# Helices and a loop: editing a minibinder against a plant U-box protein

The starting design was a 74-residue minibinder with two helices joined by a long loop. It laid both helices against a helical stretch of its target, a U-box domain-containing protein from flowering plants (Mesangiospermae), while the loop reached across the neighboring surface.

Target sequence: MEAGIVTALLEILNNKKLGMVDEALSIFLLLASHPSCRSEVGTTSFVEIIVQIIKEGTPKNKECALSVLLELGLNNNSLMVHALGFGLHEHLSDIAKTGTSRAQRKANSLIQLSRKCS

Starting binder: SLKEKLKGWEILIEIAKKLKEIIKNFPDKYNISFELFDDNDDDEDSSHPLSALELAKYILKKMERKEKKLKKLA

This is the structural model for those sequences.
């Protein structure tokens, strides 16, 4: 199975000095789009890392992290609750106002989704 | 370290190759659009949605290019 793949990707995300955050997030996005892989990706540890990237990442990091979170959260209310517990809503509001066009669209989609999960 | 970066890229490239093959074999299950960002893309509004297979190919090509550059430095 791909359990070792997710672990390896998480290690790469945690080591931001490698300069591979965008590429690793893009791979997570592909994994999140597959139903059988999605459950392996959406762990509490992963959600915490994603919210941290949304908070502190580069504009490109944020766009990609928002995409990954949106894909995972569409069918996983528990994941969205965990993300909200890490302070997600305030950061989404800021991005929806001042982010890039792509980031604004994704932030607004997540705001809508979070309302359904509360 | 440079050695640690090369190992990281090798791992990502291997994963991307596996995902590309899976997506190629099951295109209907991955038929969703992605907005891709690129370091060279200066025009946000002109971003082009990609299929999962197109994204996998793009990511793989980008990573292989970066790996080649890093190997030249080593």
């Amino acid at each position: 199975m791909e359990a070792g793949i997710v672990t390896a990707l998480l290690e790469i995300l945690n080591n931001k000095k490698l300069g591979m955050v965008d590429e690793a997030l893009s791979i997570f996005l592909l994994l999140a789009s597959h139903p059988s892989c999605r459950s392996e990706v959406g762990t509490t540890s992963f959600v915490e890392i994603i919210v941290q990237i949304i908070k502190e990442g580069t504009p490109k990091n944020k766009e990609c992290a928002l995409s990954v979170l949106l894909e995972l959260g569409l069918n996983n209310n528990s994941l969205m609750v965990h993300a909200l517990g890490f302070g997600l809503h305030e950061h989404l509001s800021d991005i929806a106002k001042t982010g890039t066009s792509r980031a604004q669209r994704k932030a607004n989609s997540l705001i809508q989704l979070s309302r359904k999960c509360s | 370290s440079l050695k640690e970066k090369l190992k990281g890229w090798e791992i990502l490239i291997e994963i991307a190759k596996k995902l590309k093959e899976i997506i190629k074999n099951f295109p209907d299950k991955y038929n969703i659009s992605f907005e891709l960002f690129d370091d060279n893309d200066d025009d946000e509004d002109s971003s082009h949605p990609l299929s999962a297979l197109e994204l996998a190919k793009y990511i793989l090509k980008k990573m292989e290019r970066k790996e080649k550059k890093l190997k030249k430095l080593a």

On the binder's first helix, Leu12, Ile15 and Leu19 covered a hydrophobic patch that included target Ile5, Leu9, Ile12, Ile27 and Leu30. On the second, Leu55, Ile59 and Met63 lay along target Leu30, Ser26 and Ile27, while Lys62 and Lys66 formed salt bridges with target Glu23. The loop ran past target His34 toward the basic Lys60, Arg102 and Arg105.

All structures and effects on binding here were computed from a predicted interface, not measured. Each mutant was compared with the template, meaning the best design up to that point.

## The first helix and the rim around target His34

W9Y was predicted to be helpful. Binder Trp9 had rested against target Met20 and Glu23, and tyrosine kept that packing while adding a hydrogen bond to Glu23. A ring tipped with a hydroxyl plausibly suited a spot where a greasy side chain adjoined a carboxylate. The pose also shifted, bringing binder Ala56 onto target Leu30, so the benefit may not have been purely local. This mutant became the template.

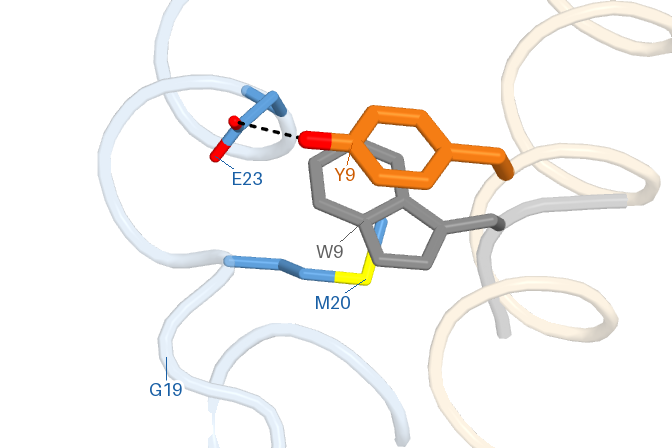
W9Y beside target Gly19, Met20 and Glu23, with the old side chain in gray, the new one in orange and target residues in blue. These views use one predicted model apiece and draw its polar contacts as dashes; some don't hold up in repeat predictions, and the text doesn't count them.

K29S made no appreciable difference to predicted binding. Binder Lys29 had leaned on target Pro35, whereas serine found no lasting partner, which suggested that this contact mattered little. The template stayed as it was.

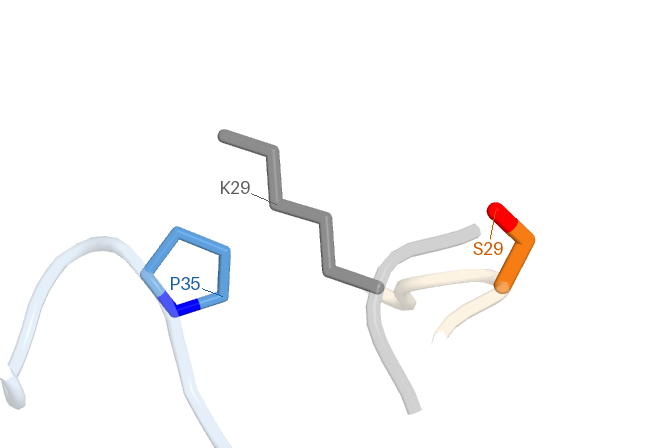
K29S with target Pro35.

E4A+Y30F+M63F came out as helpful in the prediction. Binder position 4 only grazed target Leu18 either way. Tyr30 had lacked a stable contact in the template, but Phe30 settled against target Ser33 and His34, and Phe63 took over methionine's packing on target Glu23 and Ile27. The binder's loop also gained backbone hydrogen bonds, from Asn31 to target Ser33 and from Ser33 and Phe34 to target Glu71. A better-seated loop was a reasonable explanation, though no single edit could be credited. All three were carried forward.

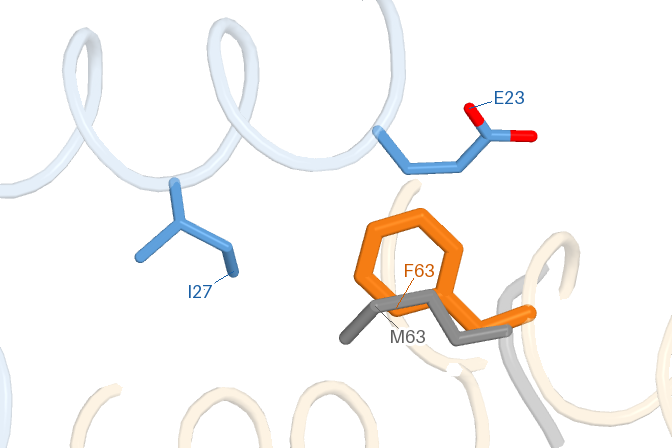
M63F with target Glu23 and Ile27.

For I11T, the prediction was harmless. Threonine touched target Ile12 just as isoleucine had, so a smaller, more polar branched side chain apparently sufficed. The edit was not kept.

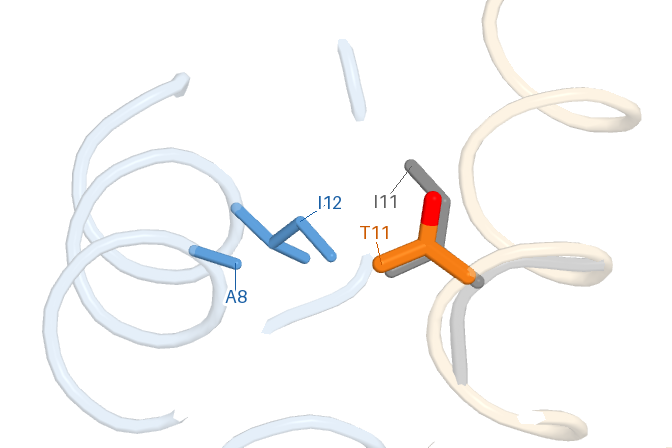
I11T with target Ala8 and Ile12.

## The loop and the outer ends of the helices

K29S+F37V+E44P left predicted binding about level and was set aside. Binder position 29 only brushed the target's Ser33 to Pro35 stretch before and after, neither residue at 37 held a contact, and Pro44 merely skimmed target Arg102.

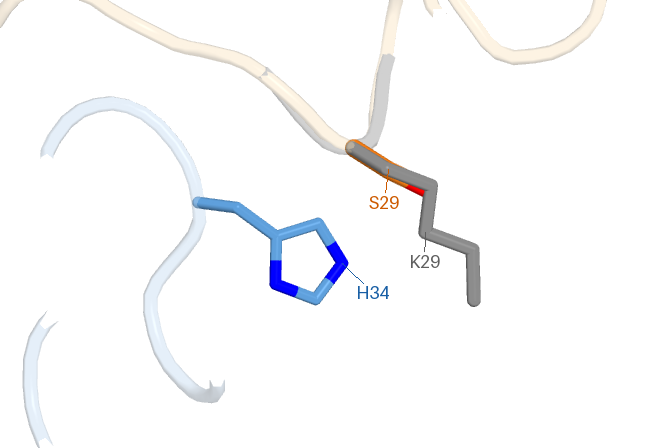
K29S with target His34.

K69R was likewise predicted to be harmless. Neither lysine nor arginine engaged the target from this part of the second helix, and the charge was conserved. The template was unchanged.

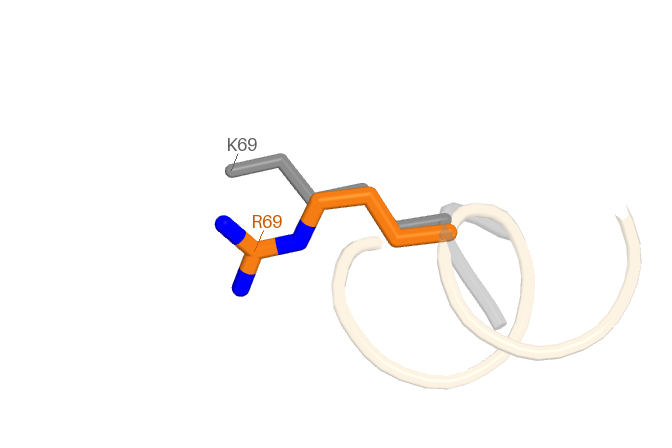
K69R, with no target residue near enough to draw.

K5I+I11T+S46A had little computed effect and was not adopted. Binder Ile5 packed against target Leu18 as lysine had, Thr11 stayed on target Ile12, and position 46 remained without a steady partner.

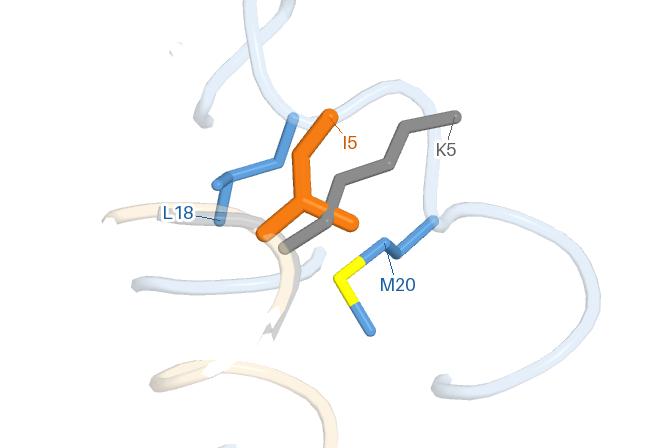
K5I with target Leu18 and Met20.

## Binder positions 34 to 37 and 63

F34I+F37W+F63Y was predicted to be very harmful. Binder Phe34 had lain against target Leu70, Glu71 and Leu74, with its backbone bonded to Glu71. In the shifted pose, Ile34 sat on target Leu29 and Leu30 instead. Trp37 gained a hold around target Lys60, while Tyr63 left target Ile27 for Met20 and hydrogen-bonded to Glu23, a bond that binder Tyr9 lost. The new contacts apparently did not repay the lost ones, although blame could not be divided among the edits. The mutant was dropped.

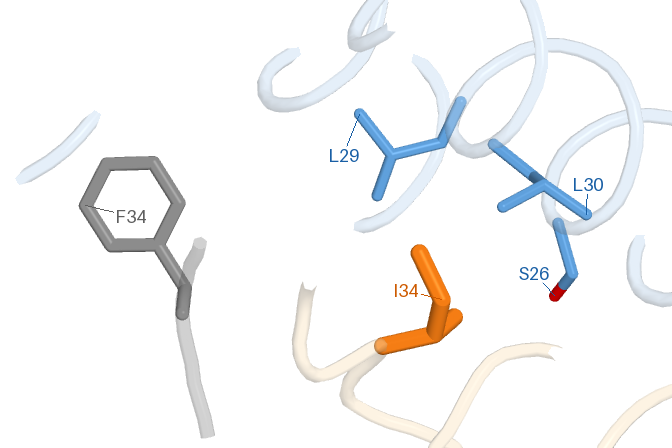
F34I with target Ser26, Leu29 and Leu30, the old binder overlaid on the new pose.

F34Y+L36E+F63R also came out as severely harmful in the prediction and was discarded. No reliable pose emerged, so there were no new contacts to read. In the template, binder Phe34, Leu36 and Phe63 had covered target Leu70, Leu29 and Ile27 respectively, and making all three more polar may have undermined that packing.

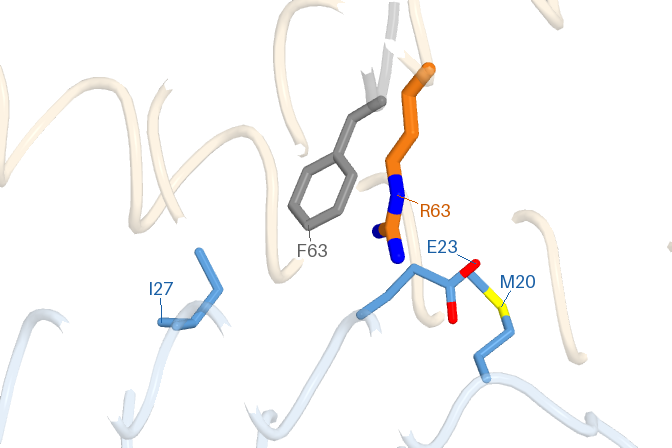
F63R with target Met20, Glu23 and Ile27, the mutant overlaid on the earlier design's pose.

F37Q was predicted to be harmless. Neither side chain held on to the target, so the ring seemed dispensable in this template. Binder Phe34 lost its backbone bond to target Glu71 and Leu36 picked up target Ser67, with no net benefit, and the edit was left behind.

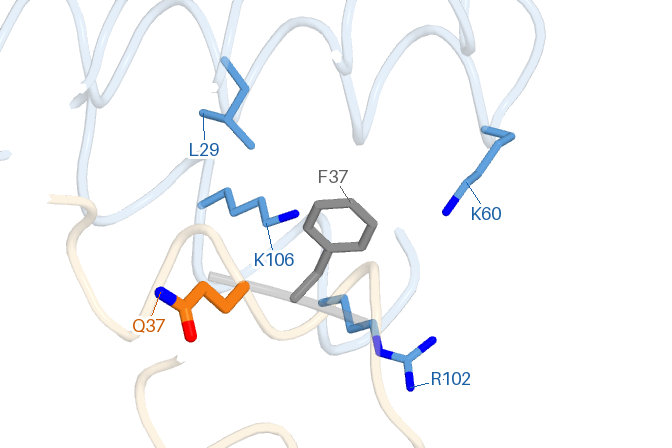
F37Q with target Leu29, Lys60, Arg102 and Lys106.

## The edges of the site

On its own, K5I scarcely moved predicted binding. Lysine had packed against target Leu18, while isoleucine only brushed Leu18 and Met20. Added hydrophobicity seemed to buy nothing here, and the template kept its lysine.

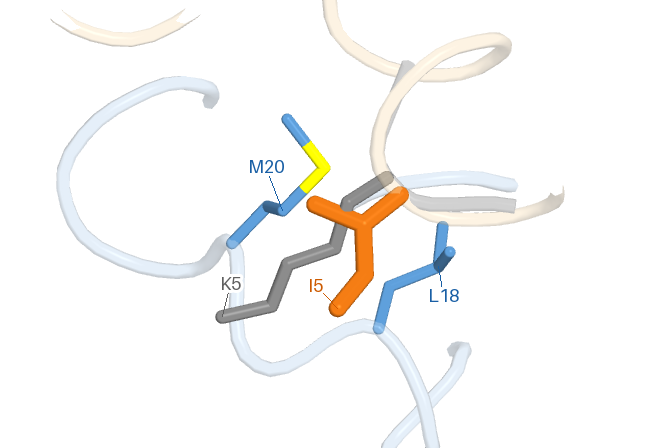
K5I with target Leu18 and Met20.

The computed effect of K29E was harmless too. Glutamate replaced lysine's glancing contacts with a hydrogen bond to target His34, but a bond at the rim must compete with water, which may be why it earned so little. It was not retained.

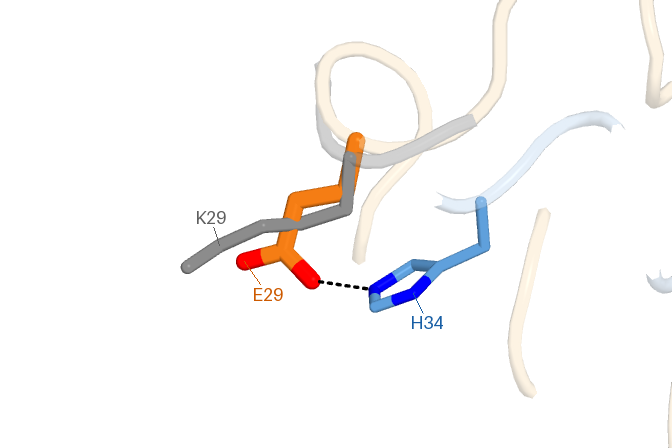
K29E with target His34.

## The target's basic patch and the surface around its Leu30

K18I+L36D+F37V was predicted to be helpful. Binder positions 18 and 37 had no stable contacts before or after. Leu36 had packed on target Leu29, whereas Asp36 formed salt bridges with target Arg102 and Arg105, plus a backbone hydrogen bond to Arg102. An acid meeting this positive patch was the likeliest explanation, though it was never tested alone. This mutant became the template, with all three edits.

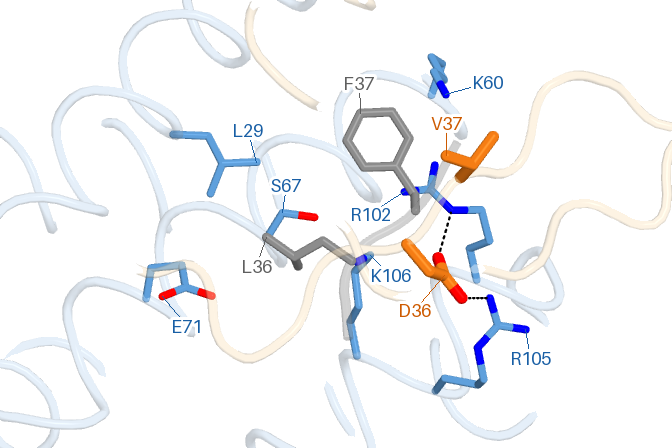
L36D and F37V with target residues including Leu29, Arg102, Arg105 and Lys106.

L19V+N31S+L55F proved harmful in the prediction and was rejected. The shorter binder Val19 kept target Leu30 and Leu31 but no longer reached Met1. Ser31 lost the backbone bond to target Ser33, and Phe55 spread beyond target Leu29 and Leu30 onto Ser26. The loop's backbone bonds to target Glu71 also disappeared, suggesting that the loop had been unseated.

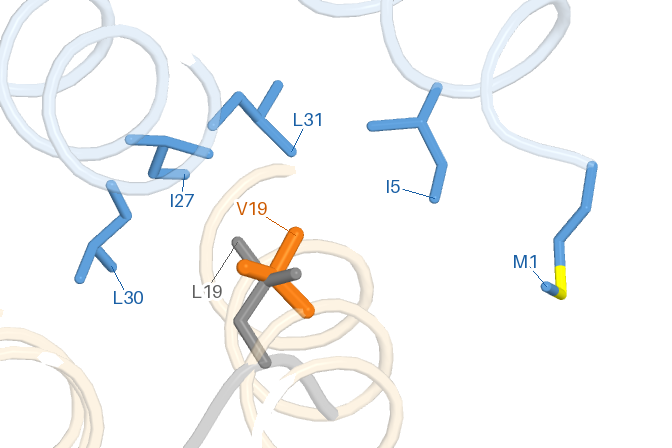
L19V with target Met1, Ile5, Ile27, Leu30 and Leu31.

K24E+N31S+D36F was predicted to be harmful as well. Binder position 24 stayed clear of the target, and this time Ser31 kept the backbone bond to target Ser33. Phe36 packed against target Leu29 and Cys64, giving up aspartate's salt bridges to Arg102 and Arg105. That supported the case for an acid here, without isolating it. The template stood.

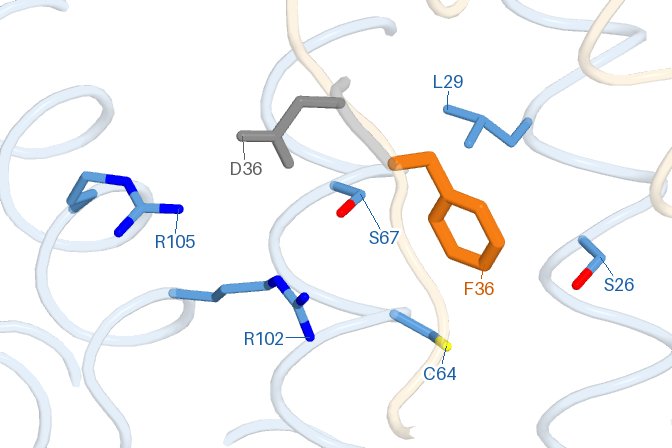
D36F with target residues including Leu29, Cys64, Arg102 and Arg105.

## The second helix and the packing beside it

By itself, F63K was predicted to be very harmful. Binder Phe63 had covered target Glu23 and Ile27, and with lysine the complex had no dependable pose. A nearby glutamate might seem to invite a positive charge, but the need to cover Ile27 with something nonpolar probably dominated. Phe63 stayed.

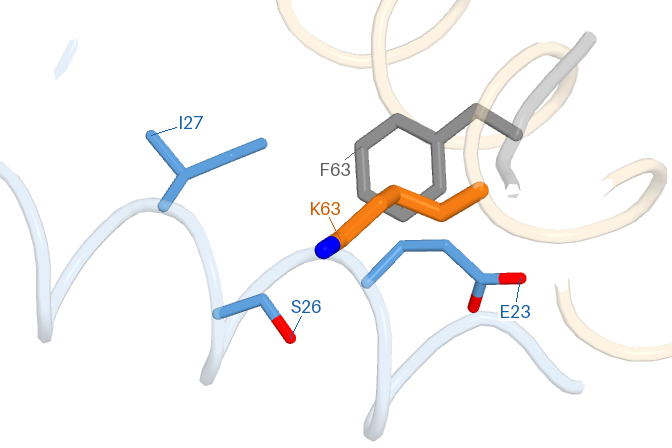
F63K with target Glu23, Ser26 and Ile27.

The prediction for L19V+K29L+F30W was harmful. Binder Val19 retained only target Leu30, and Leu29 came to rest on target His34. Trp30 held none of phenylalanine's contacts with target Met1, Ser33 and His34, and loop backbone bonds to target Ser33 and Glu71 were lost. The larger ring may have fitted poorly, though the shortened residue 19 could also have contributed. None of these edits was kept.

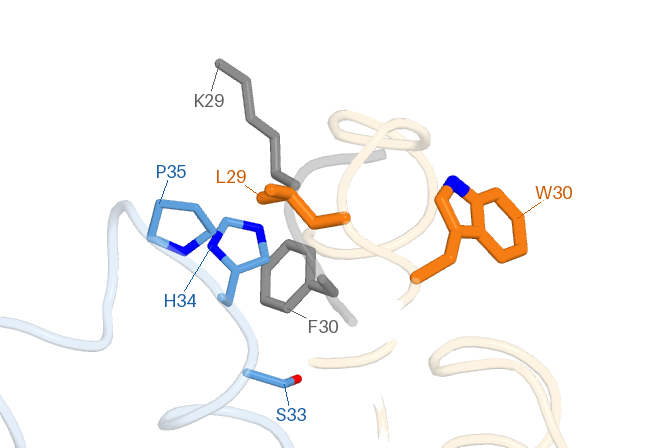
F30W and K29L with target Ser33, His34 and Pro35, the old binder overlaid on the new pose.

L55F alone was predicted to be harmful, so it was not taken up. The ring again added target Ser26 to leucine's contacts with Leu29 and Leu30. Meanwhile, binder Phe34 moved off target Leu70 toward Leu29 and Leu30, and binder Asn31 and Ser33 lost their backbone bonds to the target. Extra bulk on the helix seemed to have come at the loop's expense.

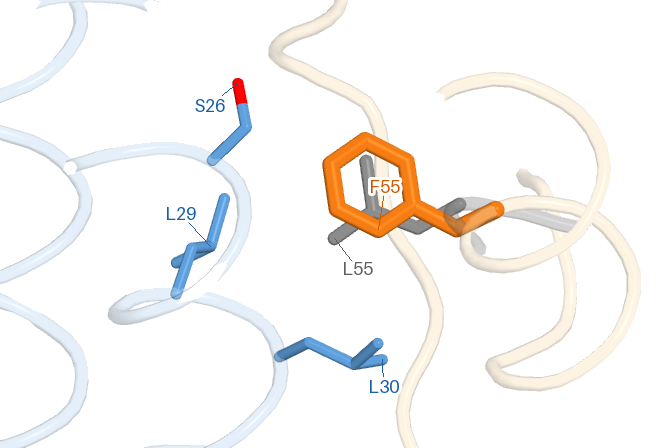
L55F with target Ser26, Leu29 and Leu30.

L12G+N31R+F63Q came out as strongly harmful in the prediction and was discarded. No trustworthy pose remained to explain it. Glycine removed the binder side chain that had lain on target Ile12 and Glu23, and it tends to weaken helices. Arginine replaced Asn31, whose backbone had paired with target Ser33, and glutamine put a polar group where Phe63 had covered target Ile27. Any of these could have contributed.

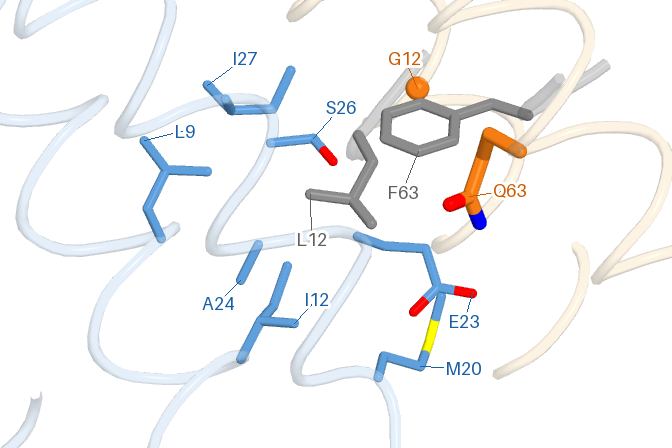
L12G and F63Q with target residues including Ile12, Glu23 and Ile27, the mutant overlaid on the earlier design's pose.

## The whole interface

The best design carried E4A+W9Y+K18I+Y30F+L36D+F37V+M63F. It was predicted to bind far better than the starting design, and its interface was modelled with confidence.

Final binder: SLKAKLKGYEILIEIAKILKEIIKNFPDKFNISFEDVDDNDDDEDSSHPLSALELAKYILKKFERKEKKLKKLA

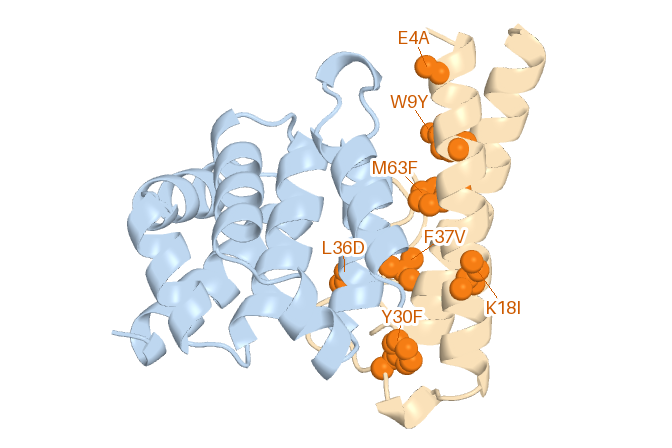
The final complex, with the target in pale blue, the binder in pale orange and the side chains that differ from the start as orange spheres.

On the helices, the predictions favored nonpolar cover for the target's hydrophobic patch, supplied by binder Leu12, Ile15, Leu19, Leu55, Ile59 and Phe63. Target Glu23 was served from either side, by a hydrogen bond from binder Tyr9 and a salt bridge from Lys66.

In the loop, they favored binder Phe30 against target Met1, Ser33 and His34, and Phe34 against target Leu70 and Leu74, with the backbone bonded to target Ser33 and Glu71. Acidic binder Glu35 and Asp36 faced the target's Arg102, Arg105 and Lys106. Binder positions 5, 11, 29, 37 and 69 tolerated the substitutions tried in the near-neutral mutants.

The clearest things to avoid, according to the predictions, were lysine at binder position 63 and phenylalanine at 55. Evidence from combined edits also argued against other polar residues at 63, shortening 12 or 19, enlarging 30, replacing Phe34 and losing the acid at 36. Overall, the predictions favored side chains that covered the hydrophobic patch while leaving the loop seated against the target.